# Fitting a minibinder to a bacterial PadR domain

How can a small protein cover a patch of aromatic and small side chains while also satisfying the charges around it? Burying nonpolar surface is usually favorable, but a charged group that is stripped of water needs a partner. This site on a bacterial protein, the transcription regulator PadR N-terminal domain-containing protein, poses both problems.

Target sequence: MRTWVTQLRKGLVEFCVLKVLSRGESYGYQIVQSLRVLEELTVTESTVYAVLTRLGKDGCLQVRAAPSPDGPPRRYFSLTALGRRRLTEMNAYWNDLVAAIDLLGDREMGNGK

Starting binder, 63 residues: DNRPVEELSESEREAVYMSLIDGMEERGVDDAEEMFEFLEERGAKTFDEYAELAEEYVEQKLQ

Predicted structure:
Amino acid sequence: MRTWVTQLRKGLVEFCVLKVLSRGESYGYQIVQSLRVLEELTVTESTVYAVLTRLGKDGCLQVRAAPSPDGPPRRYFSLTALGRRRLTEMNAYWNDLVAAIDLLGDREMGNGK
Amino acid sequence: DNRPVEELSESEREAVYMSLIDGMEERGVDDAEEMFEFLEERGAKTFDEYAELAEEYVEQKLQ
């Protein structure tokens, strides 16, 4: 359902970006490519850069500019301690949310009598 | 340059997005996610279209 997925996307992009960066330093194009495995979320490149900018303002990211051959410099992003803490909190909340939602569907089966 | 942004190299696309964000922030507007959503809803494809719609978004926020 496209409307439901659209609402999920708006809430999930930051979480997914933080997860990608938890694996190590990356630059915007690599982050976008990593997120393409989430085809149903249809995350745009522009949205990724906007999210990265906001996370940087929040103190969650370190940014390193480096030269690139024959083109504009690249910006490499990595998590600060604050960024790692935010991701840990989001993971915990996500896991609790999924479990709670599953229990809603399982109430009749788990009821027994 | 009237090429669609999607036809630019990855480093050129980064420069486009970051220049639009920087320009917005220099004017005191700080919601880049909302800006790009505004542009995408209106079908921006080329750099000129992105820049034109970004200016429209910024002017709207400053009123």

All structures and outcomes here are computed, and no experiment backs any statement about binding. Each mutant is compared with the template, meaning the best design so far. Changed residues always belong to the binder, and the partners they touch belong to the target.

## The face around target Tyr49 and Ala50

Q: Ile21, in the binder's first helix, rests against target Tyr49 and Thr53. Glu40, in the second, hydrogen-bonds to Thr44 and Ser46. What follows from Ile21 to Phe with Glu40 to Asp?

A: Predicted affinity falls sharply, and the starting design remains the template. Phe21 keeps both partners and adds Ala50, while the shorter Asp40 reaches only Ser46. The ring may fit poorly, or the lost Thr44 contact may matter.

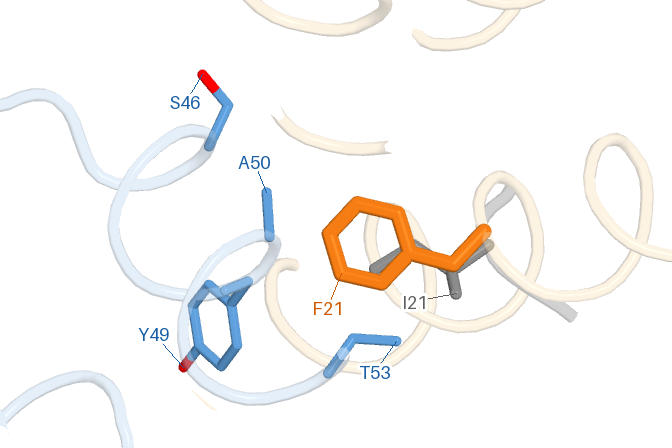
Ile21 to Phe, with the old side chain gray, the new one orange, and target Ser46, Tyr49, Ala50 and Thr53 blue. These views use one predicted model apiece and draw its polar contacts as dashes; the discussion ignores those that don't recur across predictions.

Q: Tyr17 hydrogen-bonds to target Glu45 and lies across Glu45, Ser46 and Tyr49. Glu33 touches Ala50 and Val51 and forms a salt bridge with Arg54. How does Tyr17 to Trp with Glu33 to Tyr fare?

A: Predicted affinity rises, and this mutant becomes the template. Trp17 keeps the same contacts, plausibly covering more surface while still donating a hydrogen bond. Tyr33 gives up the salt bridge and lies against Lys10, Thr47 and Val51. Either change could supply the gain.

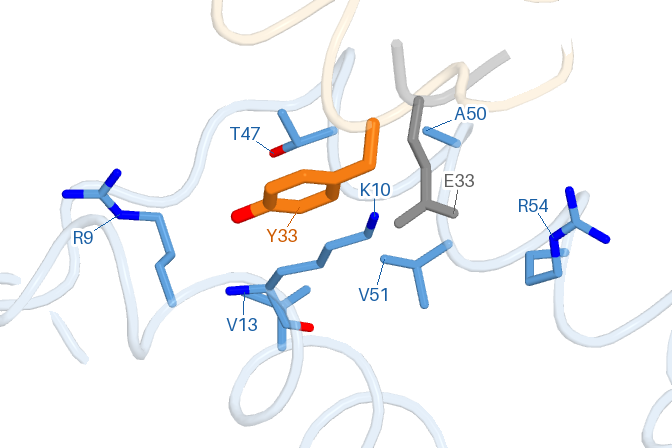
Glu33 to Tyr, with target Lys10, Thr47, Val51 and Arg54.

Q: In the new template, Met18 only grazes target Tyr49 and Thr53, and Tyr33 touches Lys10, Thr47 and Val51. What about Met18 to Trp with Tyr33 back to Glu?

A: Predicted affinity is higher again, so the template now carries Trp17, Trp18 and the original Glu33. Trp18 settles against Tyr49, Arg75 and Phe77, a setting of rings and a flat guanidinium group that should suit an indole. Glu33 regains Arg54, and binder Glu14 gains a hydrogen bond to Tyr49 and a salt bridge to Arg74. Both changes may contribute.

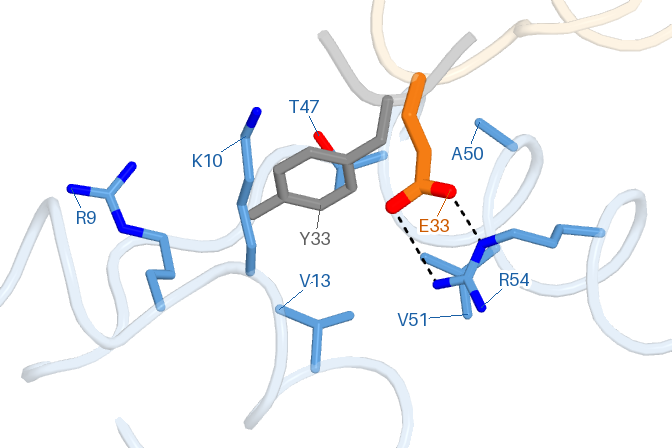
Tyr33 to Glu, with target Lys10, Ala50, Val51 and Arg54.

## The first helix, from target Glu45 to Arg75

Q: Ser11 is in marginal contact with target Asp70 and Arg74. Arg13 pairs with Glu45 but sits near the like-charged Arg36. What do Ser11 to Asp and Arg13 to Ile do?

A: They lower predicted affinity. Asp11 pairs with Arg74 as binder Glu14 loses that partner, so one salt bridge seems merely to replace another. Ile13 touches Tyr29 but offers Glu45 no polar group, a possible further cost.

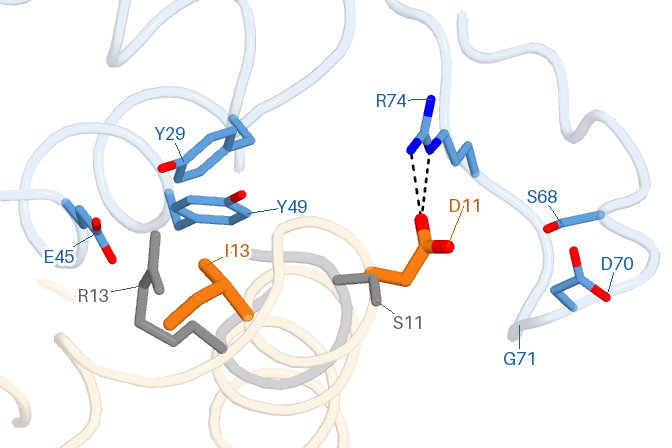
Ser11 to Asp and Arg13 to Ile, with target Tyr29, Glu45, Asp70 and Arg74.

Q: Trp18 lies against target Tyr49, Arg75 and Phe77, and Glu37 in the second helix pairs with Lys10. How does Trp18 to Asp with Glu37 to Asp compare?

A: Predicted affinity is lower. Asp37 keeps its salt bridge. Asp18 forms one with Arg75, but binder Asp22 loses its own, and the ring contacts vanish. Charge pairing probably cannot repay the surface left uncovered.

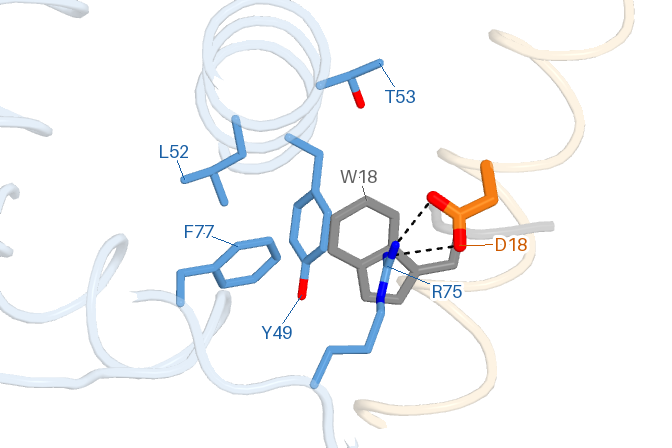
Trp18 to Asp, with target Tyr49, Arg75 and Phe77.

Q: Trp17 hydrogen-bonds to target Glu45 while covering Glu45, Ser46 and Tyr49, and Asp22 pairs with Arg75. What is the effect of Trp17 to Leu with Asp22 to Glu?

A: The fall in predicted affinity is large. Glu22 still pairs with Arg75. Leu17 touches the same residues as the tryptophan but cannot donate a hydrogen bond, and binder Glu14 loses its bond to Tyr49. Nonpolar contact alone may be insufficient here.

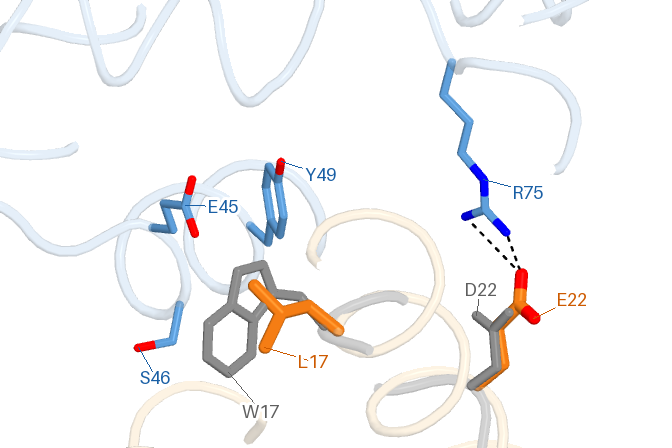
Trp17 to Leu and Asp22 to Glu, with target Glu45, Ser46, Tyr49 and Arg75.

Q: Trp18 and Asp22 both touch target Arg75, and the ring also meets Tyr49 and Phe77. What happens with Trp18 to Asn and Asp22 to Glu?

A: Predicted affinity falls. Asn18 only brushes Tyr49, Thr53 and Arg75, and this time Glu22 finds no lasting partner. Binder Glu14 also lets go of Tyr49 and Arg74. Removing the large ring may loosen this whole stretch.

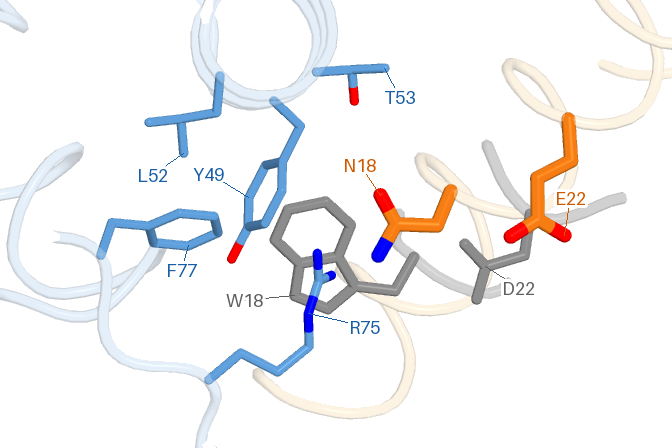
Trp18 to Asn and Asp22 to Glu, with target Tyr49, Thr53, Arg75 and Phe77.

Q: Glu10 touches target Tyr29 and pairs with Arg74, though it is close to the negative Asp70. Trp18 meets Tyr49, Arg75 and Phe77. Where do Glu10 to Tyr and Trp18 to Gln lead?

A: The mutant has lower predicted affinity. Tyr10 lies along Gly28, Tyr29 and Glu45, with no salt bridge. Gln18 touches and hydrogen-bonds to Tyr49 but misses Arg75 and Phe77, again suggesting that a smaller polar group cannot replace the indole.

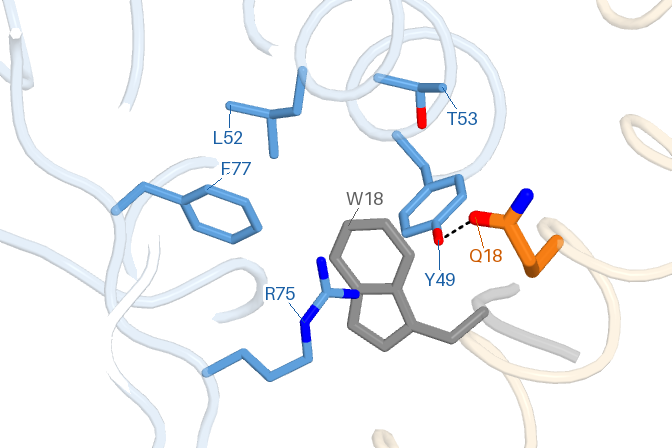
Trp18 to Gln, with target Tyr49, Arg75 and Phe77.

Q: Glu14 links target Tyr49 and Arg74, and Trp17 spans Glu45, Ser46 and Tyr49. What results from Glu14 to Gln with Trp17 to Met?

A: Predicted affinity goes down. The neutral Gln14 leaves Tyr49, hydrogen-bonds to the backbone of Pro73 and touches Arg74 without a salt bridge. Met17 keeps Ser46 and Tyr49 but loses Glu45. Each change removes polar links, so either could be responsible.

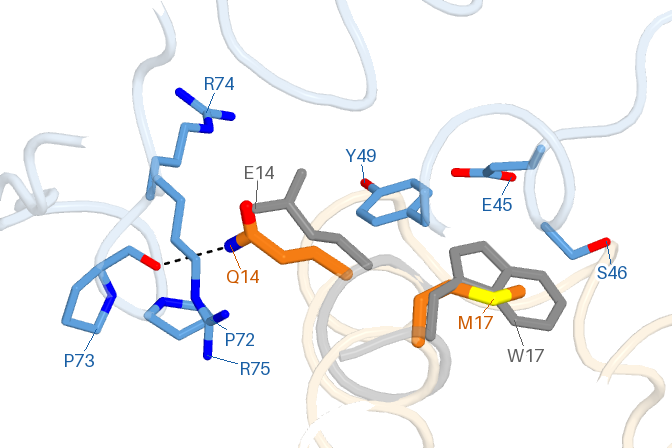
Glu14 to Gln and Trp17 to Met, with target Glu45, Tyr49, Pro73 and Arg74.

## The flanks at target Glu45 and Lys57

Q: Arg13 forms a salt bridge with target Glu45, and Glu25 forms one with Lys57. How does the binder respond to Arg13 to Ser with Glu25 to Asn?

A: Predicted affinity is about the same, and the template is kept. Ser13 hydrogen-bonds to Glu45 and touches Tyr29, while Asn25 hydrogen-bonds to Lys57. Binder Glu10 gains Tyr27, and Glu14 loses Arg74. Neutral hydrogen bonds appear able to stand in for these two charge pairs, though gains and losses could be cancelling.

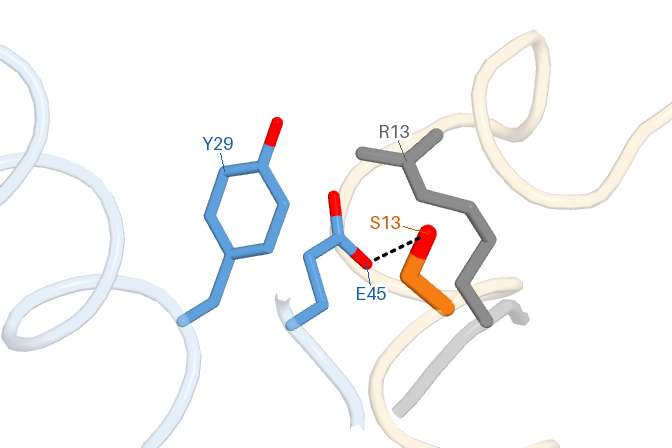
Arg13 to Ser, with target Tyr29 and Glu45.

Q: Ile21 sits against target Tyr49 and Thr53, a helical turn from Glu25 and its partner Lys57. What comes of Ile21 to Trp with Glu25 to Asp?

A: Predicted affinity drops steeply. Asp25 keeps the salt bridge. Trp21 hydrogen-bonds to Ser46 and touches Tyr49 and Ala50, but leaves Thr53. Elsewhere, binder Glu14 loses its bond to Tyr49, Phe36 leaves Ala50, and the Asp30 backbone releases Lys57. The bulky ring may be displacing its neighbors.

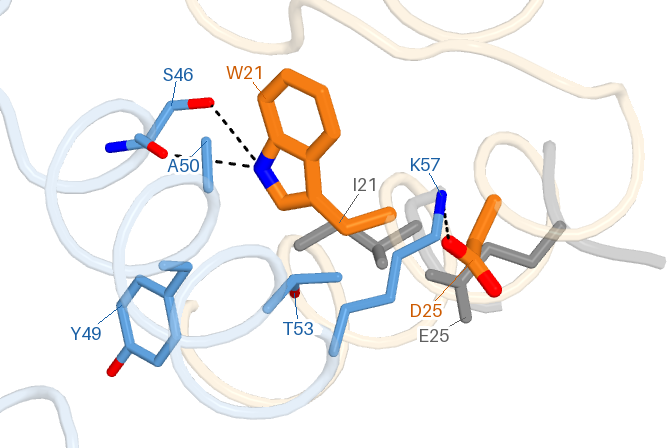
Ile21 to Trp and Glu25 to Asp, with target Ser46, Tyr49, Ala50, Thr53 and Lys57.

## Both helices along the target's Glu45 to Lys57 helix

Q: Trp17 covers target Glu45, Ser46 and Tyr49, while Glu33 touches Ala50 and Val51 and pairs with Arg54. How does Trp17 to Met with Glu33 to Val turn out?

A: Predicted affinity is much lower. Met17 again loses Glu45, and Val33 retains only Ala50. Binder Phe36 also slips off Ala50. Weakening both helices at once is a plausible reason for the size of the loss.

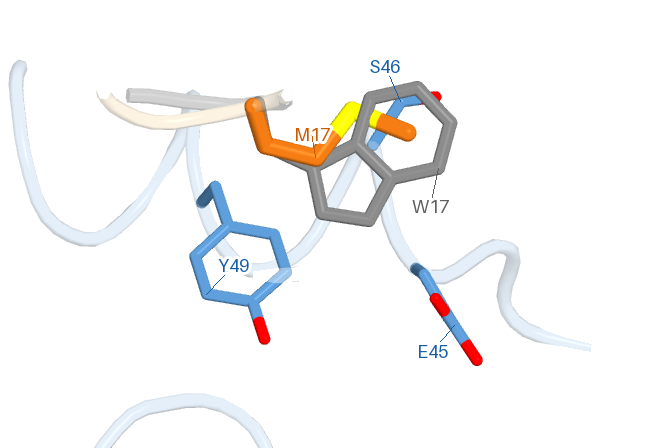
Trp17 to Met, with target Glu45, Ser46 and Tyr49.

Q: Glu25 pairs with target Lys57, and the small Ala32 sits against Ala50. What do Glu25 to Trp and Ala32 to Glu bring?

A: Predicted affinity falls. Trp25 leans on Lys57, while Glu32 takes over the salt bridge and still touches Ala50. Binder Glu14 loses its bond to Tyr49, but the local contacts give no clear explanation.

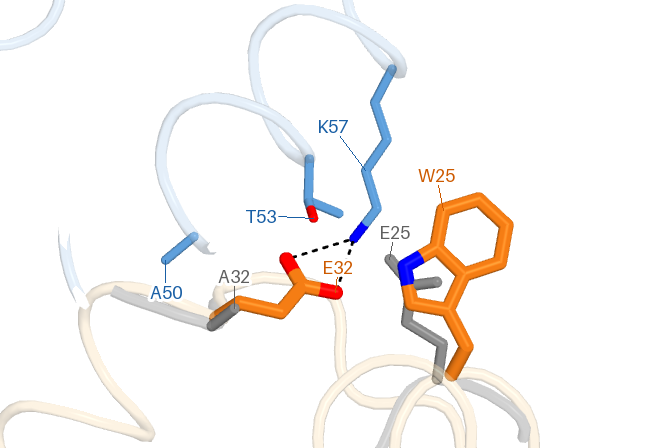
Glu25 to Trp and Ala32 to Glu, with target Ala50, Thr53 and Lys57.

Q: Ile21 contacts target Tyr49 and Thr53, and Glu37 pairs with Lys10. What is the verdict on Ile21 to Met with Glu37 to Trp?

A: Predicted affinity falls a long way. Met21 trades both partners for Ala50, and Trp37 touches Lys10 without balancing its charge. Phe, Trp and Met at position 21 all reach toward Ala50, which suggests that the compact, branched isoleucine fits better, although each comes with a second change.

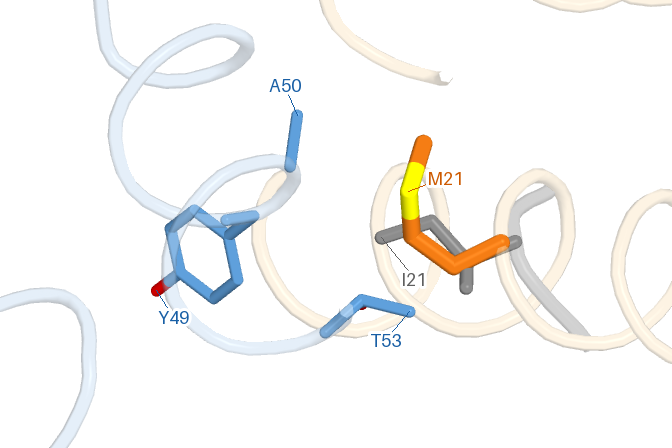
Ile21 to Met, with target Tyr49, Ala50 and Thr53.

Q: Trp17 donates a hydrogen bond to target Glu45, and Glu37 forms its salt bridge with Lys10. What about Trp17 to Ile with Glu37 to Ala?

A: Predicted affinity is lower. Ile17 still touches Glu45, Ser46 and Tyr49 but makes no hydrogen bond, and Ala37 has no steady partner. Binder Glu40 gains a bond to Thr44, apparently too little to compensate.

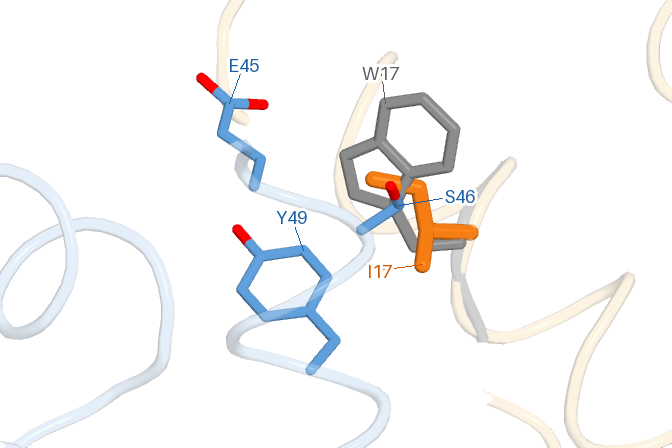
Trp17 to Ile, with target Glu45, Ser46 and Tyr49.

## Around target Tyr49, Arg74 and Arg75

Q: Glu10 touches target Tyr29 and Arg74, while Trp18 meets Tyr49, Arg75 and Phe77. How does Glu10 to Ile with Trp18 to Asp perform?

A: A fall in predicted affinity results. Ile10 keeps only Tyr29, and Asp18 again pairs with Arg75 as binder Asp22 loses it. Both mutants containing Asp18 fare worse, pointing to the missing ring as a shared cause.

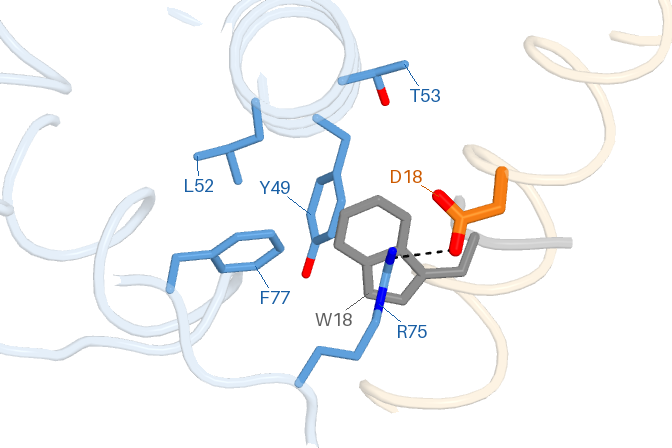
Trp18 to Asp, with target Tyr49, Arg75 and Phe77.

Q: Trp17 and Trp18 both touch target Tyr49, with one extending to Glu45 and the other to Arg75 and Phe77. What follows from Trp17 to Ile with Trp18 to Glu?

A: Predicted affinity is far lower. Ile17 lacks the Glu45 hydrogen bond, and Glu18 engages only Arg75. Binder Glu14 and Ile21 lose links to Tyr49 too, so much of the enclosure around that ring appears to come apart.

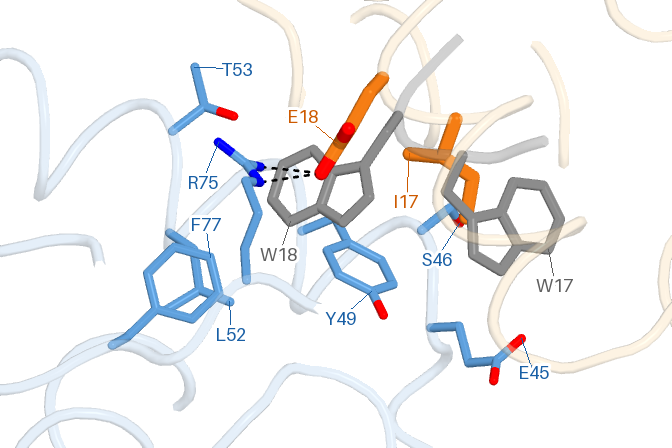
Trp17 to Ile and Trp18 to Glu, with target Glu45, Tyr49, Arg75 and Phe77.

## What the target asks of a binder

The best design overall is the third mutant, which differs from the start by Tyr17 to Trp and Met18 to Trp. Its predicted affinity is higher than the starting design's, and its interface is modelled with confidence.

Best design: DNRPVEELSESEREAVWWSLIDGMEERGVDDAEEMFEFLEERGAKTFDEYAELAEEYVEQKLQ

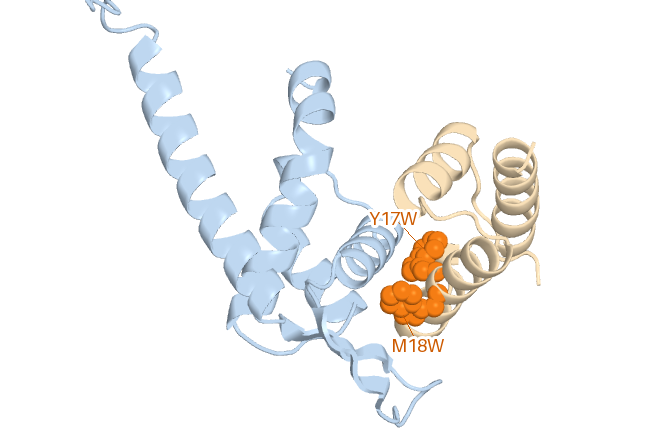
The whole final complex, with the target pale blue, the binder pale orange and the side chains that differ from the start as orange spheres.

Because changes always come in pairs, preferences at single positions are inferences. The predictions favor surrounding target Tyr49 with binder positions 14, 17, 18 and 21. Position 17 suits a large ring that can donate a hydrogen bond to Glu45, and position 18 an indole that reaches Arg75 and Phe77. Position 21 favors isoleucine, and position 14 a glutamate that can hydrogen-bond to Tyr49.

On the second helix, binder Ala32 and Phe36 cover target Ala50, and Glu40 bonds to Ser46. Around the edge, the favored design sets binder Glu10, Asp22, Glu33 and Glu37 against target Arg74, Arg75, Arg54 and Lys10, respectively. Positions 13 and 25 seem to accept neutral hydrogen-bonding groups.

The predictions argue against aliphatic side chains at 17, smaller polar or acidic ones at 18, longer or bulkier ones at 21, and added acids that merely take a partner from another binder residue.